Serial substitutions in a minibinder for an Actinomycetes helix-turn-helix transcriptional regulator

The target is a helix-turn-helix transcriptional regulator from Actinomycetes, and the chain shown may be one domain of it. The binder is a minibinder of 83 residues.

Target sequence: APGGRATRPPPGAPPAPRGPTPTTTGGTPMTTTTDQDWYIDATCTLSAPLDGDDALTITEQLAHVYAVAALADNGARLELSMTVQAPNAVSAATRARAVVYGLELAQVDTITALEIRTEAERARQLAEPIVPPLAGTSEIADMAGVSRQQVFNLAKQPGFPAVVQRVSGQALRRRDAVAHWLQAHGRARPTRQAQDAAATPADG

Starting design: GLRIEERIMAVRVPEERAAGLGSEEAIREYLEEVALFHAEEKARVVGMRVMSVDLENMEVKHVRRPGASAYNIKFPRLLYEPQ

In silico complex, binder last:
């Protein structure tokens, strides 16, 4: 059996900050930067597709990094999340790459996306509202480049996104659904990029 | 572009966590939360947003493994859009 519990922090210690102390500017010459937890999200293309049983085997083999495996694109895309301990992001990336390319079940072709976050950054992001962004009348008017009164006319059109919540009598709809509807119906206000492109026409 | 895709996710639940949840319904709710969270996080990483998830047709396959309960979670229709 492996050496057991040797890597955990001493018993009874308060939750210690991982990494350098907050009062240190981080200019230490040594590798004494304390390892900290890095949350890794990797997206990989596979040269041979996998199925759900393969994904379970991967999660079992990667239990030591708390892996979650997902498959998409008919099993040709593997999406892994994992937690690794490392002193910095570059080391975390190196360890994550080693995990991915060390898989025997998966013929990984390319890592097409890799996101690396400290546990603190992940926790900060998770503290953001869980409810998807919502849009009221003023926001929809801005998105469509019309008056607030005209939003009521837009809302009568077939397929316009439904009200999902009311706050203080204001109808709120999913911002992303409204944006999609406006774009699909040619009613979105042009973006700055689109306006800049039109101002320098390639053919005109 | 709007995308619809099937997604299969493998999750291990330690026996202590499964015991603490206590029921198949609680385990299913937990698995729904885990699966949605990871789908949304993965979408965000690649510049996409999850628009809808067909939770009623989410399939959960329980597979016994040593030391933990293992689950395959299949979403037959995840709808994505670019951010």
């Amino acid at each position: 059996a492996p050496g057991g519990r040797a890597t955990r922090p001493p018993p009874g210690a308060p939750p210690a900050p991982r990494g350098p102390t907050p009062t240190t500017t981080g200019g230490t010459p040594m590798t004494t930067t304390t390892d900290q937890d890095w949350y890794i999200d990797a997206t990989c293309t596979l040269s041979a597709p996998l199925d759900g049983d393969d994904a379970l085997t991967i999660t079992e083999q990667l239990a030591h990094v708390y892996a979650v495996a997902a498959l998409a694109d008919n099993g040709a895309r593997l999406e892994l999340s994992m937690t690794v301990q490392a002193p910095n992001a570059v080391s975390a990336a190196t360890r994550a790459r080693a995990v991915v390319y060390g898989l025997e079940l998966a013929q990984v072709d390319t890592i097409t996306a890799l996101e690396i976050r400290t546990e603190a950054e992940r926790a900060r992001q998770l503290a953001e509202p869980i409810v998807p962004p919502l849009a009221g009348t003023s926001e929809i008017a801005d998105m469509a480049g019309v008056s607030r009164q005209q939003v009521f006319n837009l809302a009568k059109q077939p397929g316009f996104p439904a009200v999902v919540q009311r706050v203080s009598g204001q109808a709120l709809r999913r911002r992303d659904a409204v944006a999609h509807w406006l774009q699909a119906h040619g009613r979105a206000r042009p973006t700055r990029q689109a306006q800049d492109a039109a101002a320098t026409p390639a053919d005109g | 572009g709007l995308r619809i895709e099937e997604r299969i996710m493998a999750v291990r639940v330690p026996e202590e966590r499964a015991a603490g949840l206590g029921s198949e319904e609680a385990i299913r709710e937990y698995l729904e939360e885990v699966a949605l969270f990871h789908a949304e996080e993965k979408a965000r990483v690649v510049g996409m947003r999850v628009m809808s998830v067909d939770l009623e047709n989410m399939e959960v396959k329980h597979v016994r493994r040593p030391g933990a309960s293992a689950y395959n979670i299949k979403f037959p229709r995840l709808l994505y859009e670019p951010q």

All structures here are predicted, and the binding outcomes are derived from the interfaces in them; nothing is measured.

The site on the target combines several surfaces. A strand containing Val68 to Ala72 lies beside strand residues Arg77, Glu79, Leu80 and Ser81, with Asp41, Glu115 and Arg117 close by. One helical face presents Gly52, Asp53, Ala55, Leu56, Thr59 and Glu60, and another presents Arg122, Gln125 and Leu126. A proline-rich loop, Pro10 to Pro15, completes the site with Asp176 and His180. The surface is therefore partly greasy and partly charged, with acidic and basic residues interspersed.

In the starting model, the binder's first strand pairs with the target strand: the backbones of binder Ile8 and Ala10 hydrogen-bond to the backbones of target Leu71 and Ala69. Binder Glu5 and Arg7 form salt bridges with target Arg77 and Glu79. The binder's first helix places Phe37 against target Arg122 and Leu126, and Glu41 in a salt bridge with target Arg117. Each trial below is compared with the parent sequence, meaning the best design so far.

Trial 1 combines the substitutions Glu6Arg and Ala70Ser. In the parent sequence, Glu6 on the first strand makes only slight contact with target Leu71, Ala72 and Asp73, while Ala70 on the fourth strand rests against target Leu56. Engagement of the target by the double variant is predicted to wane, by a plain margin, and the parent sequence stays as it was. Arg6 touches the same three residues just as lightly, and Ser70 keeps only marginal contact with Leu56 and Glu60. A polar hydroxyl beside Leu56 may be part of the cost, although the two substitutions are not separated.

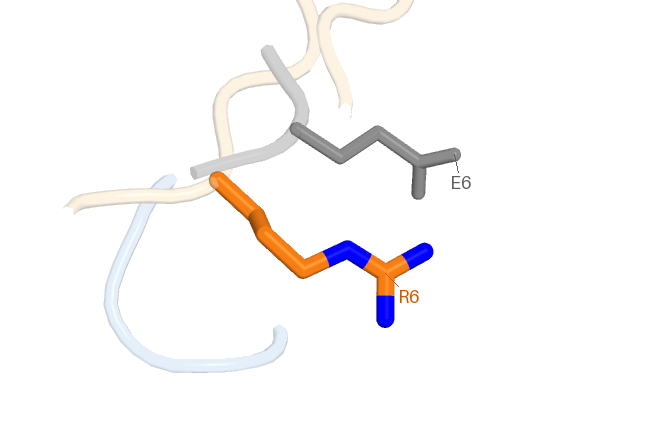
Close-up of Glu6Arg, with the old side chain in gray and the new one in orange; no target residue, which would be blue, is close enough to be drawn. Dashes in these pictures mark polar contacts in a single prediction; some don't hold up in repeat predictions, and the text doesn't count them.

Trial 2 combines Glu5Leu and Glu6Asp, neighbours on the first strand. Glu5 forms a salt bridge with target Arg77 and sits near the like-charged Glu79; Glu6 is again only a marginal neighbour of Leu71, Ala72 and Asp73. For the binder in complex with the target, the pair is predicted to be a strongly affinity-reducing change, and it is not carried forward. The variant has no reliably predicted placement, so its new contacts cannot be read. Leucine cannot pair with Arg77, which probably contributes.

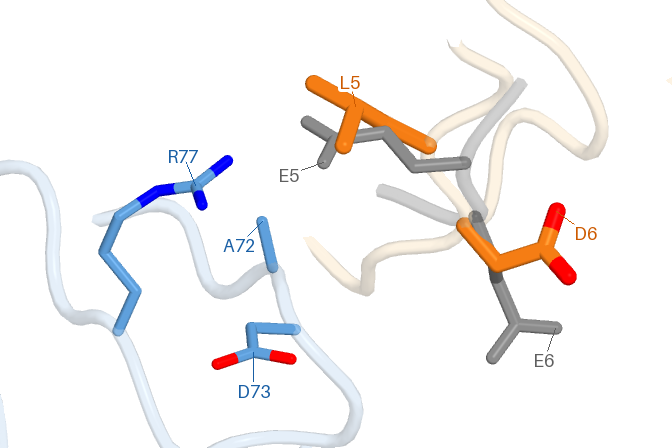
Close-up of Glu6Asp and Glu5Leu, the variant laid onto the earlier design's pose, with target Ala72, Asp73 and Arg77.

Trial 3 tests Ala70Arg alone. Ala70 lies against target Leu56. What Ala70Arg does to binding, by prediction, is weaken it greatly, and the parent sequence keeps its alanine. The model gives no trustworthy pose for the variant. A long, charged side chain is likely a poor replacement for a small one beside Leu56.

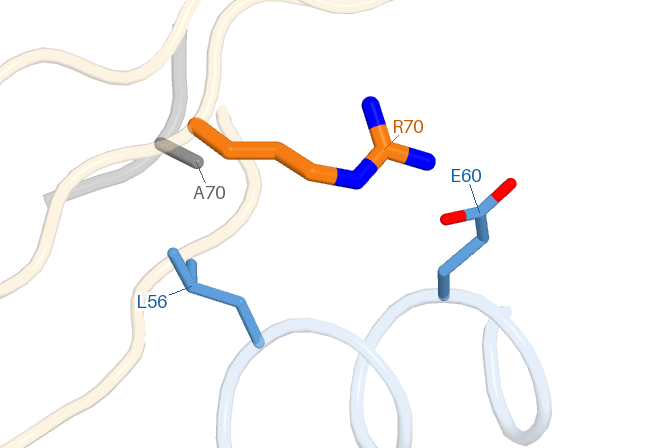
Close-up of Ala70Arg, with target Leu56 and Glu60.

Trial 4 combines Ala10Ser and Glu81Tyr. Ala10, on the first strand, packs against target Ala55 and Leu56 while its backbone hydrogen-bonds to that of Ala69; Glu81, on the fourth strand, has no steady partner on the target. Next to the running best, the double variant is predicted to bind the target far worse, and neither substitution is kept. The new interface is too uncertain to describe. Serine adds polarity at a nonpolar contact, a possible reason, but a share from Tyr81 cannot be excluded.

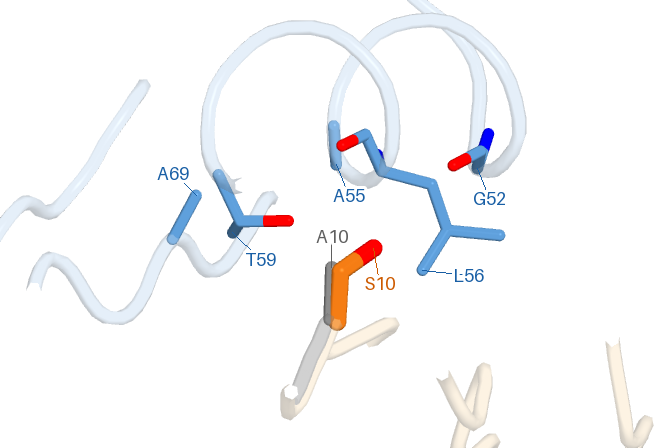
Close-up of Ala10Ser, the variant laid onto the earlier design's pose, with target Gly52, Ala55, Leu56, Thr59 and Ala69.

Trial 5 combines Glu6Arg and Lys42Arg. Glu6 makes its slight contacts with Leu71, Ala72 and Asp73. Lys42, on the first helix, packs on target Asp41 and Glu79, and its side chain hydrogen-bonds to the backbone of Ala42 and Leu80. Versus the running best, the double variant is probably much the stronger binder, and it becomes the new parent sequence. Arg42 still packs on Asp41 and Glu79, and now forms a salt bridge with Asp41 and a hydrogen bond to Ser81; Arg6 has no steady contact. The pose shifts, bringing binder Arg7 onto Ala72, Val11 onto Val68 and Arg12 onto Ala63, while Val63 and Arg65 lose packing on Leu56 and Glu60. Arginine's capacity for several polar contacts suits this acidic corner, though the gain belongs to the pair.

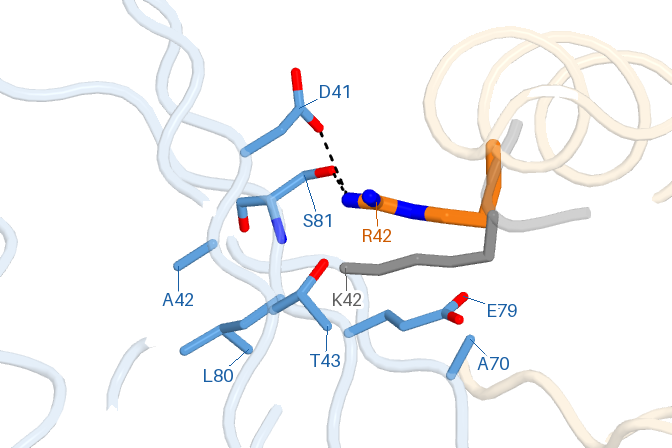
Close-up of Lys42Arg, with target Asp41, Ala42, Thr43, Ala70, Glu79, Leu80 and Ser81.

Trial 6 combines Leu2Ile and Arg17Asn. Leu2, near the start of the chain, packs on target His180; Arg17, in a loop, lightly touches target Arg8 and the proline-rich stretch from Pro9 to Pro15. Engagement of the target by this variant is predicted to wane sharply, and the parent sequence is retained. Neither new residue holds a steady contact. The pose also shifts, and the Arg12 salt bridge with Glu60 and the packing of Arg7 and Val11 disappear. Asparagine is shorter and uncharged, which may matter, but the effects of the two changes are mixed.

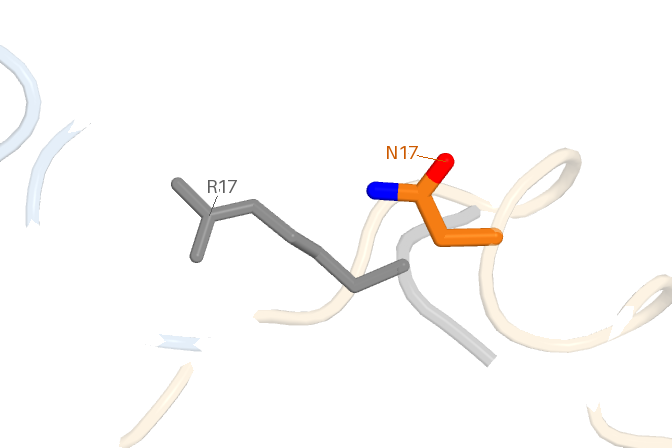
Close-up of Arg17Asn, the old binder laid onto the new pose; no target residue is close enough to be drawn.

Trial 7 makes Arg17Asn alone, starting from the same light contacts with Arg8 and the proline-rich loop. For the binder in complex with the target, Arg17Asn is predicted to be a severely affinity-reducing change, and Arg17 stays. No pose can be relied on for the variant. The old contacts are too slight to explain so large a loss.

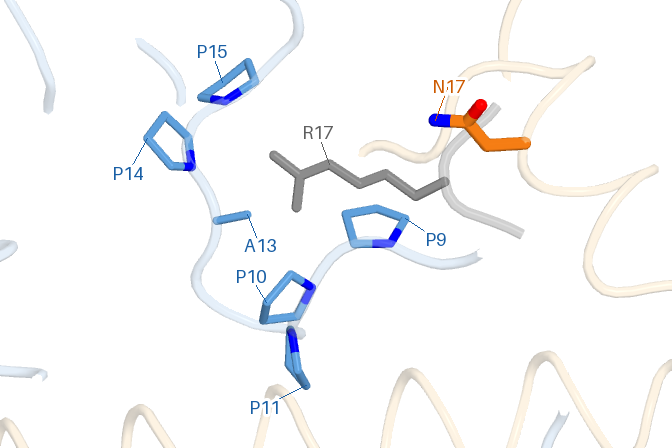
Close-up of Arg17Asn, the variant laid onto the earlier design's pose, with target Pro9, Pro10, Pro11, Ala13, Pro14 and Pro15.

Trial 8 pairs Arg17Asn with Glu40Asn. Arg17 has the same marginal loop contacts, and Glu40, on the first helix, forms a salt bridge with target Arg174. What the pair does to binding, by prediction, is weaken it greatly; the parent sequence does not change. Asn17 finds no steady contact, and Asn40 packs on Ile130 instead of pairing with Arg174. Arg12 also loses its contacts with Glu60 and Ala63. Losing the charge at position 40 probably adds to the cost, but this trial does not isolate it.

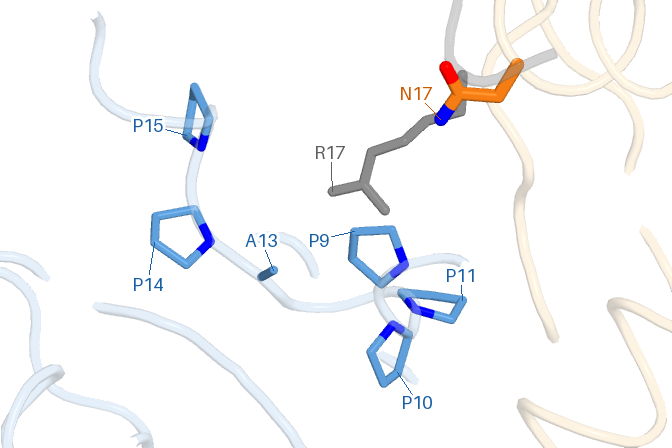
Close-up of Arg17Asn, with target Pro9, Pro10, Pro11, Ala13, Pro14 and Pro15.

Trial 9 combines Arg17Ala and Arg42Lys. Arg17 grazes the proline-rich loop, while Arg42 packs on Asp41 and Glu79, pairs with Asp41 and hydrogen-bonds to Ser81. Next to the running best, the double variant is predicted to bind the target far worse, so both arginines remain. Ala17 has no steady contact. Lys42 packs on and pairs with Glu79 but loses Asp41 and Ser81, consistent with arginine serving this polar corner more fully. The share due to Ala17 is unknown.

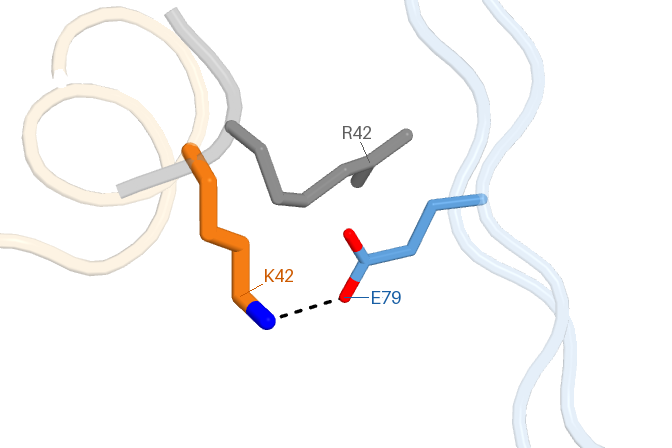
Close-up of Arg42Lys, the old binder laid onto the new pose, with target Glu79.

Trial 10 makes Ala70Ser alone. In the current parent sequence, Ala70 has no steady target contact. Versus the running best, the Ala70Ser variant is probably much the weaker binder, and alanine is kept. Ser70 comes into slight contact with Leu56 and Glu60, while the pose shifts and Arg7, Val11 and Arg12 lose contacts. Serine's added polarity near Leu56 may be unfavourable, but the local contacts do not account for the size of the effect.

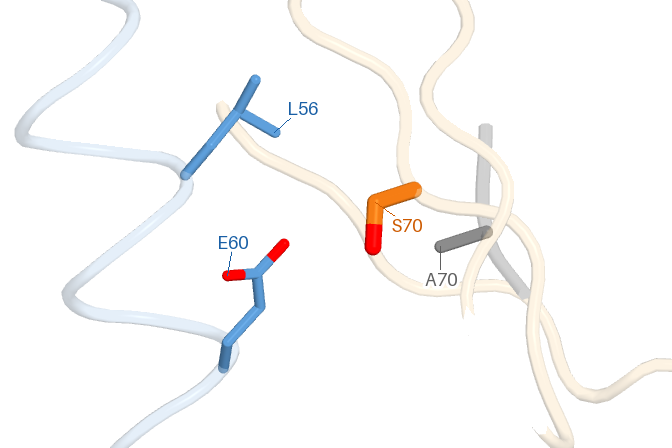
Close-up of Ala70Ser, the old binder laid onto the new pose, with target Leu56 and Glu60.

Trial 11 tests Gln83Met at the end of the chain, where Gln83 lightly meets target His180. Engagement of the target by the Gln83Met variant is predicted to wane markedly, and Gln83 remains. Met83 has no steady contact, and the shifted pose gives up the Arg12 salt bridge with Glu60. Such a minor original contact does not explain the drop.

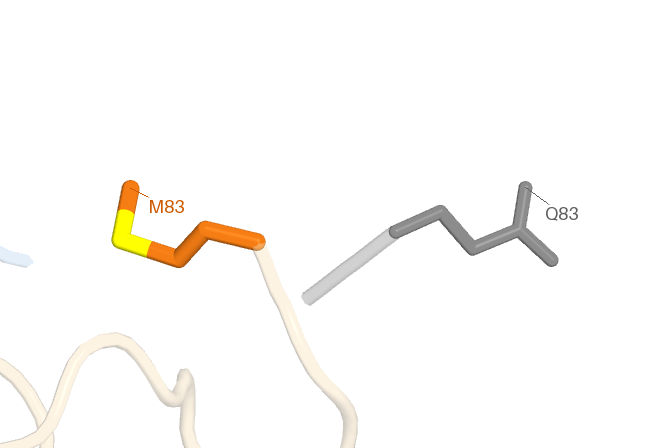
Close-up of Gln83Met, the old binder laid onto the new pose; no target residue is close enough to be drawn.

Trial 12 combines Arg7Gln and Tyr80Met. Arg7 packs on target Ala72 and pairs with Glu79; Tyr80, on the fourth strand, packs on Asp176, Ala177 and His180 and hydrogen-bonds to Asp176. For the binder in complex with the target, this pair is predicted to be a strongly affinity-reducing change, and it is dropped. The variant's placement is unresolved. Glutamine cannot form the salt bridge and methionine lacks tyrosine's hydroxyl; either loss, or both, may be responsible.

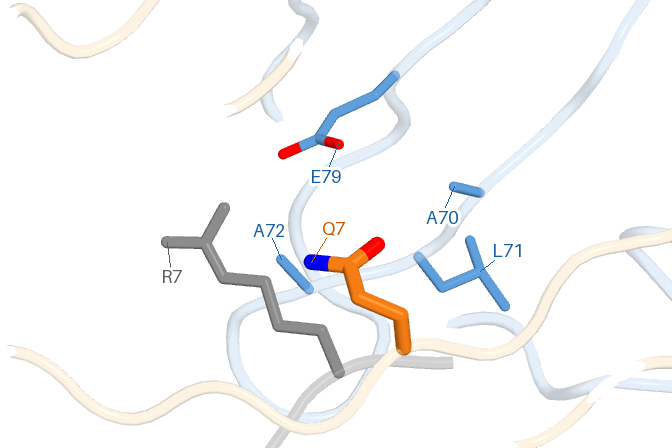
Close-up of Arg7Gln, with target Ala70, Leu71, Ala72 and Glu79.

Trial 13 tests Phe37Tyr on the first helix, where Phe37 packs on target Gly12 and Leu126. What Phe37Tyr does to binding, by prediction, is weaken it greatly, and phenylalanine stays. Tyr37 packs on Pro10 and hydrogen-bonds to Arg122, but the pose shifts and Arg7, Val11 and Arg12 lose packing. The added hydroxyl probably fits poorly in a largely nonpolar contact, and the new hydrogen bond does not compensate.

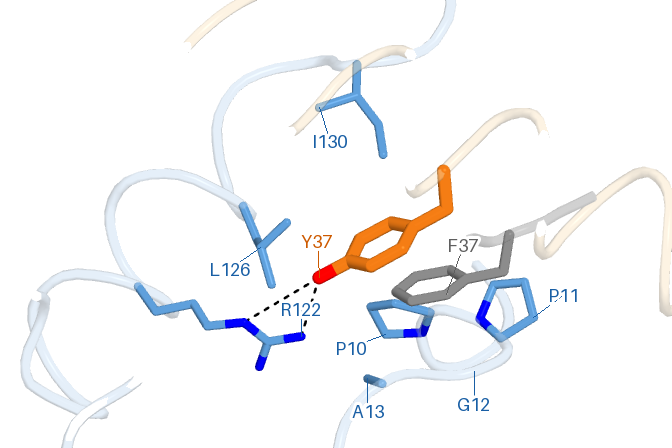
Close-up of Phe37Tyr, with target Pro10, Pro11, Gly12, Ala13, Arg122, Leu126 and Ile130.

Trial 14 makes Lys61Ala on the third strand, where Lys61 has no steady target contact. Next to the running best, the Lys61Ala variant is predicted to bind the target far worse, and the lysine is retained. Ala61 makes no steady contact either, and the whole binder adopts a different pose. The contacts offer no explanation.

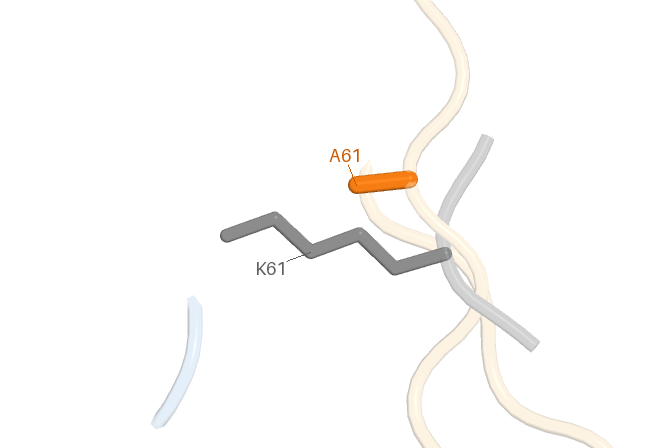
Close-up of Lys61Ala, the old binder laid onto the new pose; no target residue is close enough to be drawn.

Trial 15 tests Leu21Phe in a loop, where Leu21 only brushes target Arg8. Versus the running best, the Leu21Phe variant is probably much the weaker binder, and Leu21 remains. Phe21 has no steady contact, and the pose shifts, costing Val11 its packing on Val68 and Arg12 its contacts with Glu60 and Ala63. Why a larger side chain here should have this effect is not evident from the contacts.

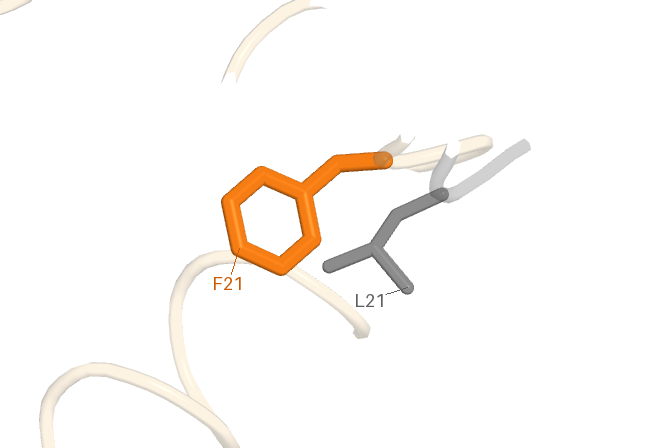
Close-up of Leu21Phe, the old binder laid onto the new pose; no target residue is close enough to be drawn.

Trial 16 makes Arg77Ala on the binder's fourth strand, where Arg77 forms a salt bridge with target Glu79. Engagement of the target by the Arg77Ala variant is predicted to intensify, by a plain margin, and the substitution joins the parent sequence. Ala77 has no steady target contact. Binder Arg7 also pairs with Glu79, so the second arginine may be redundant, although this does not fully explain a gain.

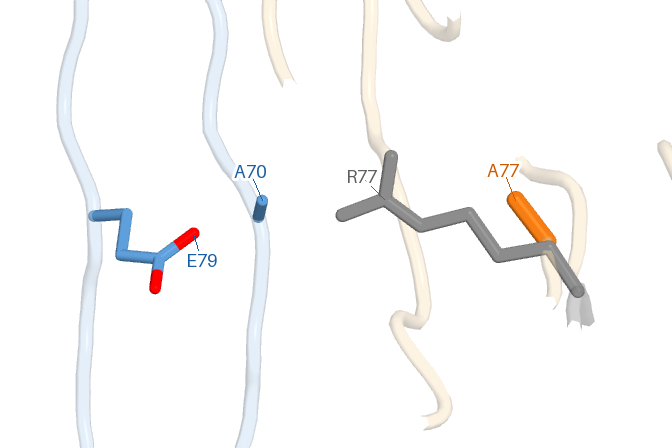
Close-up of Arg77Ala, with target Ala70 and Glu79.

Trial 17 combines Val50Trp and Arg65Tyr. Val50, on the second strand, has no steady target contact, while Arg65, in a loop, pairs with target Glu60. For the binder in complex with the target, the double variant is predicted to be a roughly affinity-neutral change, and the parent sequence stands. Trp50 packs on Pro132, Pro133 and Leu134, but Tyr65 has no steady contact, and packing by Leu2 on His180 and Tyr80 on Asp176 is lost. New nonpolar contact may offset these losses.

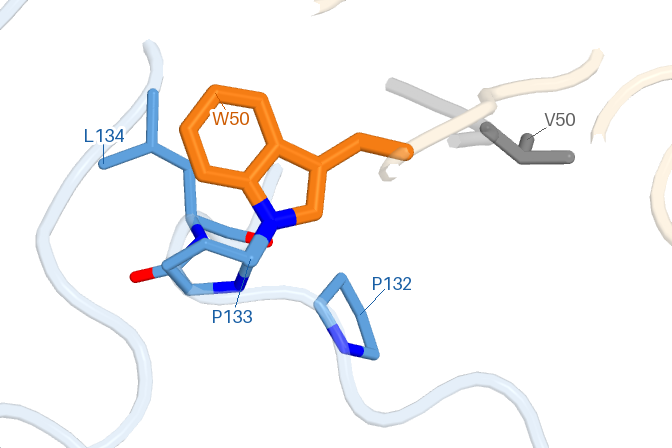
Close-up of Val50Trp, the old binder laid onto the new pose, with target Pro132, Pro133 and Leu134.

Trial 18 combines Arg17Ala and Arg65Lys. Arg17 now packs on target Pro14 and Pro15, and Arg65 pairs with Glu60. What the pair does to binding, by prediction, is leave it about as it is, and neither substitution is adopted. Ala17 and Lys65 both lack steady contacts, and the pose shifts: Arg7 gains packing on Ala70, while Leu2 and Tyr80 lose packing. The contacts do not show why these losses cost so little here.

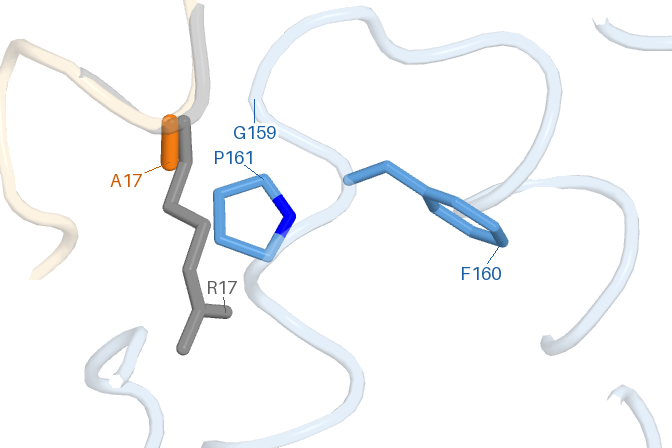
Close-up of Arg17Ala, the old binder laid onto the new pose, with target Gly159, Phe160 and Pro161.

The overall best design is the parent sequence as it stands after Trial 16, carrying Glu6Arg, Lys42Arg and Arg77Ala. It is predicted to bind far better than the starting design.

Final design: GLRIERRIMAVRVPEERAAGLGSEEAIREYLEEVALFHAEERARVVGMRVMSVDLENMEVKHVRRPGASAYNIKFPALLYEPQ

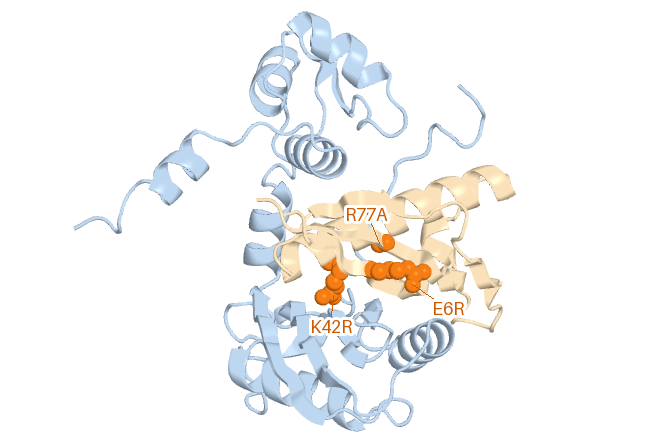
The whole final complex, with the target in pale blue, the binder in pale orange and the side chains that differ from the start as orange spheres.

Taken together, the predictions favor a binder that pairs its first strand with target Val68 to Ala72 and matches the charges around it. Position 5 appears to want an acid for target Arg77, and position 7 a base for Glu79, though each was changed only alongside another residue. Position 10 seems to favor a small, nonpolar side chain against Ala55 and Leu56, with the same reservation. Position 42 favors arginine over lysine near Asp41, Glu79 and Ser81; both trials there agree, but neither isolates it. Arg6 belongs to the improved pair without a demonstrated role of its own.

The clearest single-site lessons are to keep phenylalanine at position 37, facing Gly12 and Leu126, and alanine at position 70, near Leu56, where serine and arginine both fare worse. Alanine at position 77 is preferred to a further arginine aimed at Glu79. Tyrosine at position 80 plausibly serves Asp176 and His180, but this is not isolated.

Asparagine at position 17 is best avoided, whereas alanine there is tolerated in one later combination. The salt bridge from position 65 to Glu60 looks dispensable in the final background, again judging only from paired changes. Finally, Leu21, Lys61 and Gln83 are best left alone despite their few contacts: the predictions penalize changing them, for reasons the interface does not reveal.